Biochemist: A proline lodged within a helix is the most distinctive residue of this site. The target is a bacterial Rrf2 family transcriptional regulator, and the binder is an 83-residue minibinder.

Target sequence: MTTSTRFAVAVHILTGLAVHENVPLTSEIISRSASTNPSVIRRIMSTLNEAGFSHSQLGKGGGALLAKPADQITLLDVFRAVETASIFALHRTAPDVGCAIGKYIQPILQEKMDIATAALELELSKVTIADIAAQIEESGRVCPDLIASLNKTRV

Starting design: SAMEDFIDRQLALLRDPEYLEILADPQNPRTPEEYSALVRAYAEGSPAQRERIVRVFREVLAAGRAPRGLQAVLRIIIEDHEQ

Predicted complex (target, then binder):
């Protein structure tokens, strides 16, 4: 099984909306920034709309905008909205209960996996989309080339 | 508020012996969802709400009736609060 990139791409989308406040971003612009197929971007944007993090502005000049303040969207909120499968999985078939390992392993392992999941969720709850956007702005320039390209700025 | 109601509900569940019995079975599909609800209640709470939540968590641990998995989750949250 491969690790899904849906979470990282969802955070990328929301961060872009937070950084480019009040500028509707199309799936094509986001696709270029994230180097991700536009159809994948549109599917993830639909999920984010359903979760109440973004909304679509229709018509010419339309695109995606934040639906709630970036400081009210945690990485945990995004994780739960886009990842539906458990991080861990147990054996597909029940182990042999005639064996001591087979008899006891699943409840013991499930408990450890649940504890690890709780710790992960707690850490994700500490970071907001606003935090990520602020760190990007502090570390470098907001994607000015993308915006400048759209406005066709002159020298 | 809806967040205050959610917190009150989570804390009331921790006092319910039937709820604790459900969490004693780590293979119950509700168990991970209930742990996530406890994390959410703490994480989304105000400082005052977090203080109240952690106080109840300490009481639940002290009572000695919490299943092992729940004890570990409550300790993770308490340790986070104390940093």

Structural biologist: Every structure and outcome here comes from computation, so effects on binding are informed guesses rather than measurements. The starting design has no reliable modelled position on the target.

Biochemist: What happens in the first trial, Ser36Thr + Val39Ala in the binder's third helix?

Structural biologist: The pair is predicted to be damaging. It adds a methyl group at 36 and trims the side chain at 39, but neither version docks convincingly, so no contacts explain the result. The start remains the working design.

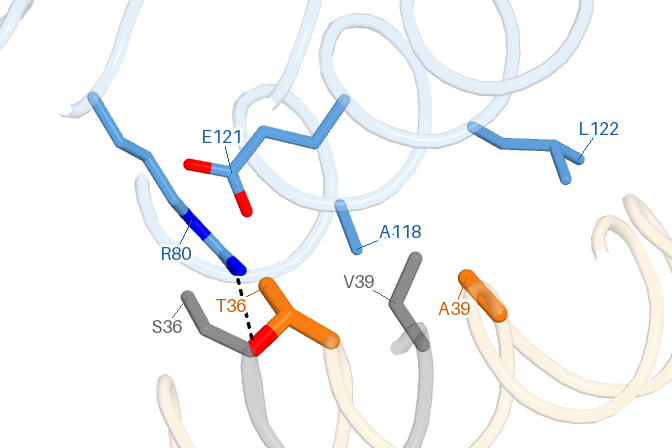
Ser36Thr + Val39Ala with target Arg80, Ala118, Glu121 and Leu122; in the close-ups, old side chains are gray, new ones orange and target residues blue. Dashes in these pictures mark polar contacts in a single prediction; a bond that most other predictions lack is treated as absent in the text.

Biochemist: And Ala72Trp, in the binder's fifth helix?

Structural biologist: The prediction is that it is damaging. A large aromatic ring replaces a methyl group, and the binder's placement stays uncertain, so I cannot say what the ring meets.

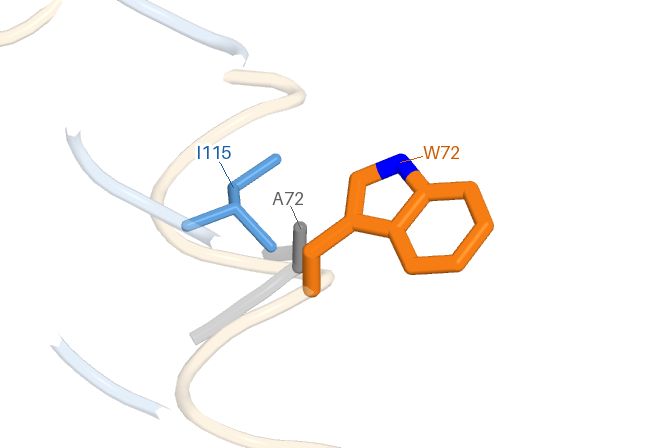
Ala72Trp with target Ile115.

Biochemist: Further along that helix, what about Asp80Pro?

Structural biologist: That is also predicted to be damaging. Proline removes a charge and a backbone hydrogen-bond donor, which could disturb the helix, though there is no trustworthy complex in which to check.

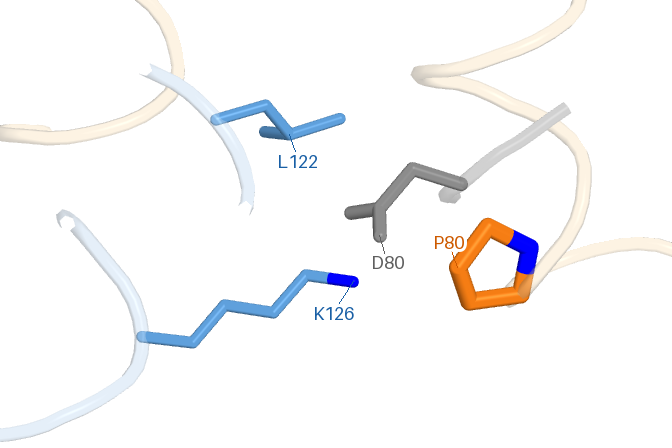
Asp80Pro with target Leu122 and Lys126.

Biochemist: Back in the third helix, how does Ala43Asn fare?

Structural biologist: It comes out as damaging in the prediction. Asparagine is more polar than alanine and less inclined to form a helix, but with both designs lacking a clear pose, the cause is open.

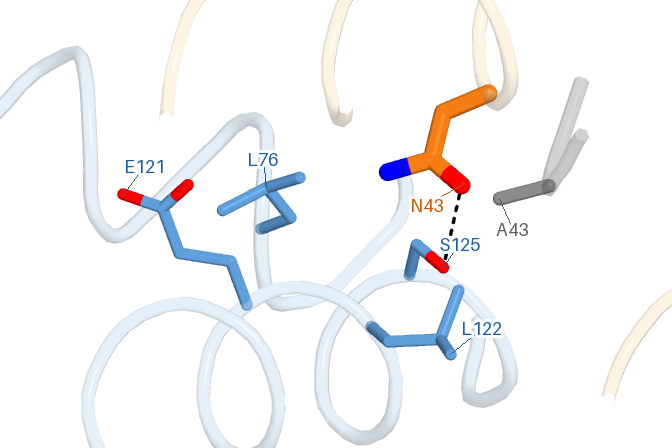
Ala43Asn with target Leu76, Glu121, Leu122 and Ser125.

Biochemist: And Ala43Met?

Structural biologist: Again the substitution is predicted to be damaging. Methionine is hydrophobic and comfortable in helices, yet the binder still finds no definite position. Alanine's small size may matter, and the working design is unchanged.

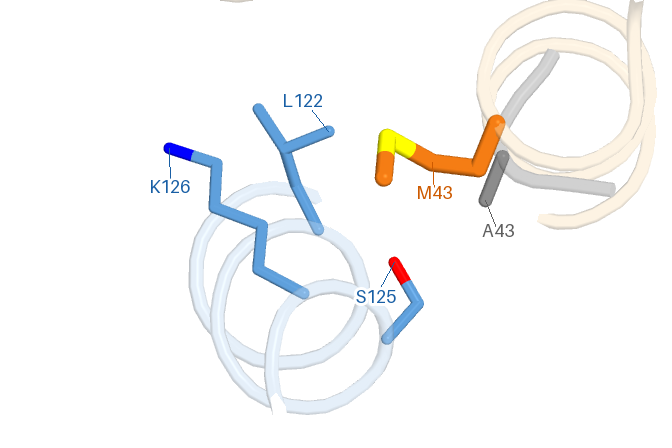
Ala43Met with target Leu122, Ser125 and Lys126.

Biochemist: What does Glu44Tyr do, one position along?

Structural biologist: The modelled interface improves, and this becomes the working design. Where glutamate gave no dependable pose, the binder now settles, with Tyr44 hydrogen-bonding to target Thr74 and Asp77 and resting against Thr74. I infer that a ring with a hydroxyl tip suits this polar patch, whereas glutamate would bring negative charge toward Asp77.

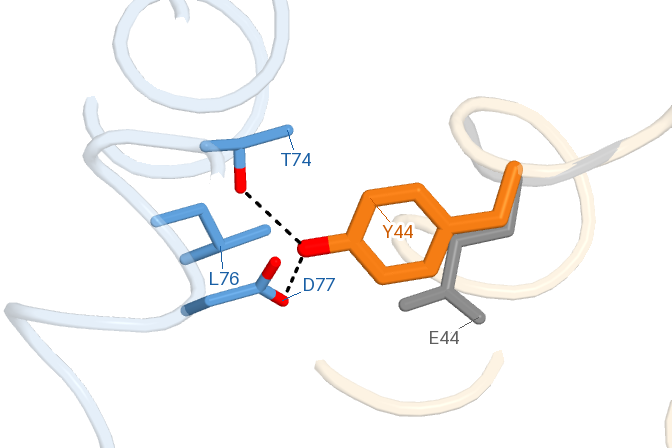
Glu44Tyr with target Thr74, Leu76 and Asp77.

Biochemist: What about Arg40Glu, in the same helix?

Structural biologist: The charge reversal is predicted to be damaging. Binder Arg40 lies close to target Arg80, so on charge alone glutamate might look attractive. Instead, the pose becomes unreliable. The like-charge contact does not explain why arginine does better, but it stays.

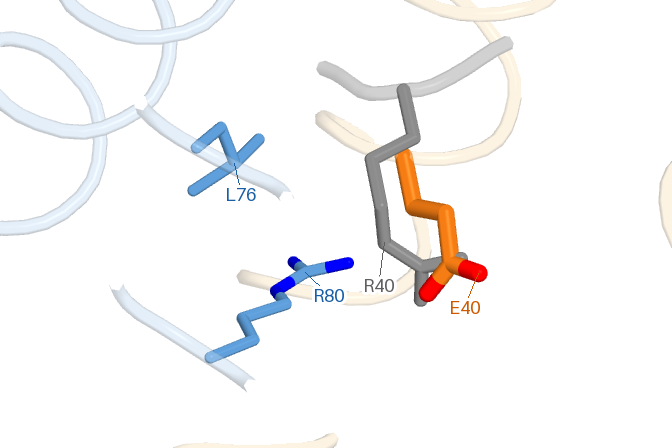
Arg40Glu with target Leu76 and Arg80.

Biochemist: How does Tyr44Phe compare?

Structural biologist: It is predicted to be severely damaging. Phenylalanine keeps the ring but lacks the hydroxyl for hydrogen bonding to target Thr74 and Asp77, and the binder no longer docks with any certainty. Since only that group differs, it probably helps fix the binder in place, and Tyr44 is retained.

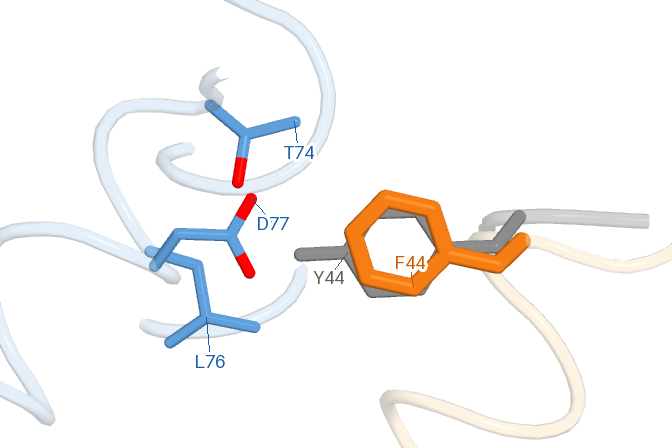
Tyr44Phe with target Thr74, Leu76 and Asp77.

Biochemist: What comes of Val39Ala + Ile76Phe?

Structural biologist: The modelled interface deteriorates sharply. In the working design, binder Val39 nestles against target Ala118, Glu121 and Leu122, while binder Ile76, in the fifth helix, lies on Ala119. The variant has no credible pose. Shrinking one side chain could leave a hollow and enlarging the other could crowd the helices, but this trial cannot separate the two. Neither is kept.

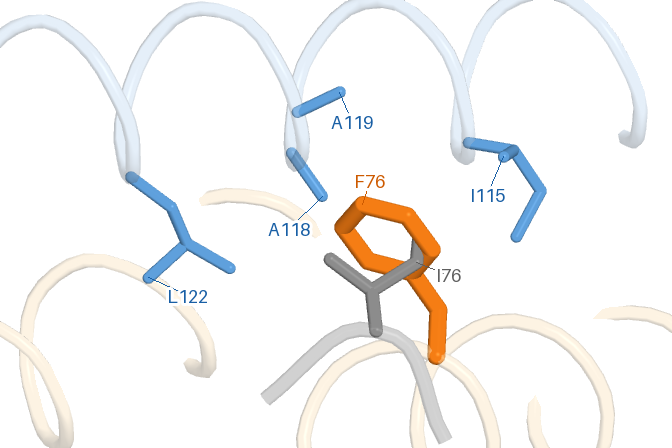
Ile76Phe with target Ile115, Ala118, Ala119 and Leu122.

Biochemist: And Ala72Tyr?

Structural biologist: This one is predicted to be tolerated, with essentially no change. Tyrosine leans on target Ile115, as alanine does. Elsewhere, binder Arg30 gains a salt bridge to target Glu111, and binder Tyr35 touches and hydrogen-bonds to that same glutamate. In exchange, binder Pro26 leaves target Pro107, and the hydrogen bonds from binder Ser36 to target Arg80 and from Tyr44 to Thr74 disappear. The gains and losses seem to cancel, and the working design keeps Ala72.

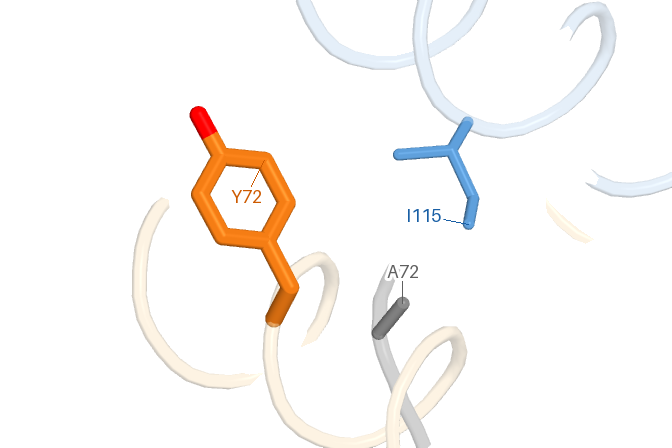
Ala72Tyr with target Ile115.

Biochemist: What is the outcome of Thr31Val + Arg68Ser?

Structural biologist: The modelled interface improves greatly, and both substitutions enter the working design. Position 31, in the third helix, only grazes target Asp114 as either threonine or valine, though neighbouring binder Pro32 now settles against that aspartate. In the fifth helix, Arg68 lay against target Glu111 and formed a salt bridge with it, but also sat near the positive charge of target Lys112. Ser68 hydrogen-bonds to Glu111 instead. A short, neutral side chain may satisfy the glutamate without repelling the lysine, but neither substitution is tested alone, so the credit belongs to the pair.

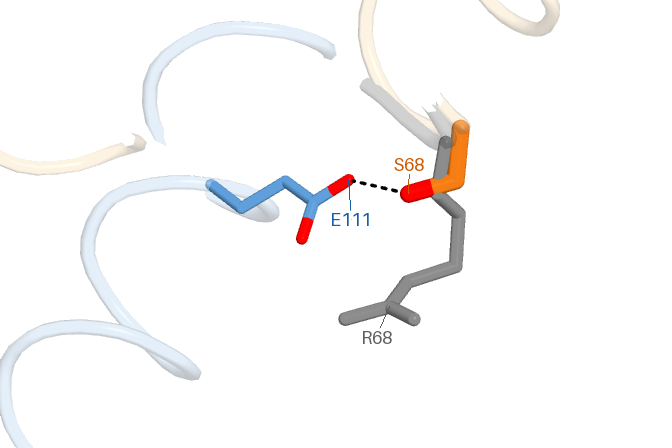
Arg68Ser with target Glu111.

Biochemist: What about Tyr42Met, in the third helix?

Structural biologist: The prediction calls it strongly damaging. Binder Tyr42 lies against target Leu122, and with methionine there is no longer a well-defined complex. Both side chains can make hydrophobic contact, so the broad, rigid ring may cover the leucine, or support the binder's fold, in a way a flexible chain cannot. Tyrosine stays.

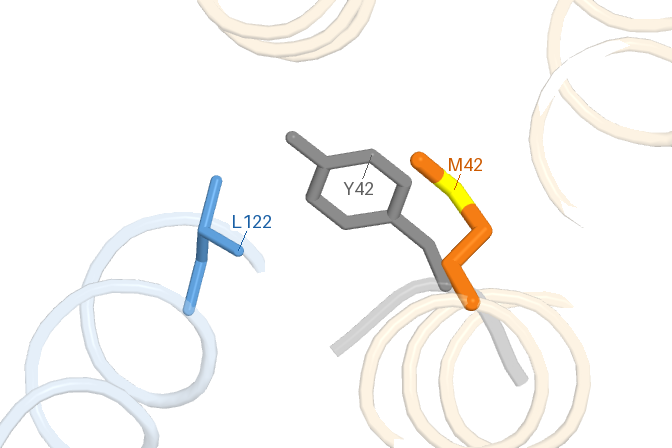
Tyr42Met with target Leu122, the variant superimposed on the earlier design's pose.

Biochemist: How does Tyr44Trp + Ile76Val turn out?

Structural biologist: The modelled interface deteriorates greatly. Trp44 hydrogen-bonds to target Asp77 and packs against it, but gives up tyrosine's contacts with Thr74. Binder Val76 touches Ala118 as well as the Ala119 that isoleucine reached. Meanwhile binder Pro26, Gln27 and Pro32 come away from target Glu111, Pro107 and Asp114, respectively. That suggests the binder shifts and loosens around its loop, though either substitution could be responsible. Both are dropped.

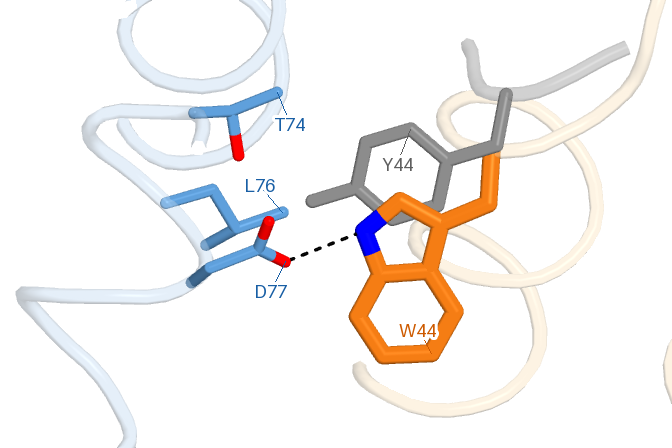
Tyr44Trp with target Thr74, Leu76 and Asp77.

Biochemist: What does Asp80Trp do?

Structural biologist: It is predicted to be highly damaging. Binder Asp80 touches target Leu122 and forms a salt bridge with Lys126, despite the like charge of nearby Glu123. With tryptophan, the docking becomes uncertain. Losing the acid is a plausible cause, and proline removed it too, although bulk here and backbone strain there could also contribute. Aspartate remains.

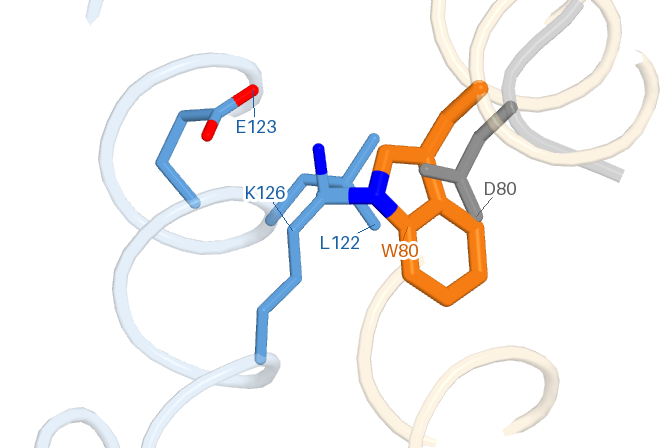
Asp80Trp with target Leu122, Glu123 and Lys126.

Biochemist: And Arg40Gln?

Structural biologist: The modelled interface deteriorates by a wide margin. In the current working design, binder Arg40 packs against target Arg80 despite their shared charge, while glutamine scarcely reaches it. Glutamate is also shorter and also fared worse, so I infer that arginine's reach and packing surface outweigh the repulsion. Arg40 is kept.

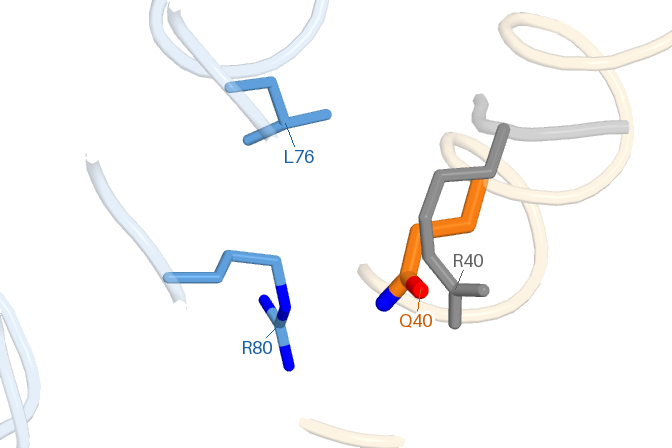
Arg40Gln with target Leu76 and Arg80.

Biochemist: What happens with Gln27Met, in the binder's loop?

Structural biologist: Methionine is predicted to be advantageous and joins the working design. Glutamine rested only on target Pro107. Met27 keeps that contact and extends to Leu90, Gln106 and Gln110. A flexible, nonpolar side chain probably fits better against the leucine, the proline ring and the carbon stems of the glutamines than an amide that needs hydrogen-bond partners.

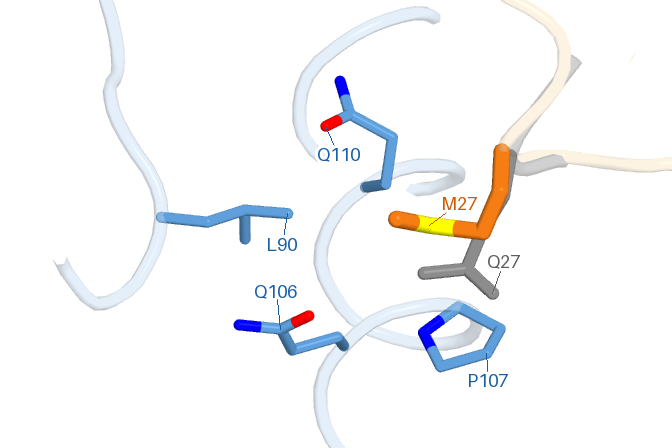
Gln27Met with target Leu90, Gln106, Pro107 and Gln110.

Biochemist: And Tyr35Arg, in the third helix?

Structural biologist: It is predicted to be very damaging. Binder Tyr35 lies on target Asp114. Arginine keeps that contact, hydrogen-bonds to the Asp114 backbone, touches Thr117 and Ala118, and forms a salt bridge with Glu121, while binder Pro26 gains contact with Gln110. However, binder Pro32 loses Asp114 and binder Val73 loses Ile115. The new polar contacts may come at the expense of close packing between the helices, though the contacts alone do not explain so large a drop. Tyr35 stays.

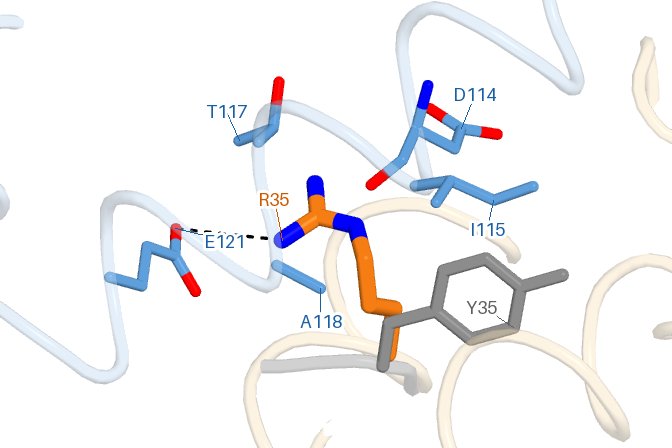
Tyr35Arg with target Asp114, Ile115, Thr117, Ala118 and Glu121.

Biochemist: Which design is best overall?

Structural biologist: The one carrying Gln27Met + Thr31Val + Glu44Tyr + Arg68Ser. It is predicted to be far better than the start, and its interface is modelled with confidence.

Final design: SAMEDFIDRQLALLRDPEYLEILADPMNPRVPEEYSALVRAYAYGSPAQRERIVRVFREVLAAGRAPSGLQAVLRIIIEDHEQ

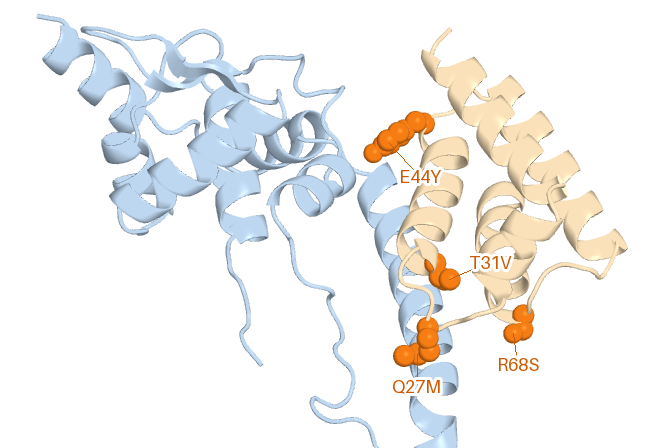
The whole final complex, with the target pale blue, the binder pale orange and the side chains that differ from the start as orange spheres.

Biochemist: So what does this target want from a binder?

Structural biologist: The predictions favor a hydrophobic centre bordered by well-placed polar groups. Binder Val39, Tyr42, Ala72, Val73 and Ile76 cover the target helix at Ile115, Ala118, Ala119 and Leu122. They are mostly compact nonpolar residues, with a ring preferred over methionine at 42. Beside them, Pro32 and Tyr35 rest on target Asp114, and in the loop a flexible hydrophobic residue at 27 suits the patch around target Leu90 and Pro107.

Among the polar contacts, the clearest preference is for tyrosine at 44, its hydroxyl meeting target Thr74 and Asp77. The models also favor a long arginine at 40 against target Leu76 and Arg80, and aspartate at 80 facing Lys126. Binder Ser36 hydrogen-bonds to target Arg80 and Glu121, while Ser68 and the Gly69 backbone hydrogen-bond to Glu111, although serine at 68 is supported only together with valine at 31.

The predictions argue against removing the hydroxyl at 44, shortening Arg40, or placing proline or tryptophan at 80. The paired changes involving Val39 or Ile76 fare poorly too, and extra bulk at 72 brings no computed gain. Finally, they warn against judging by charge alone, since arginine at 35 gains a salt bridge yet models far worse, while arginine at 40 is favored beside a like charge.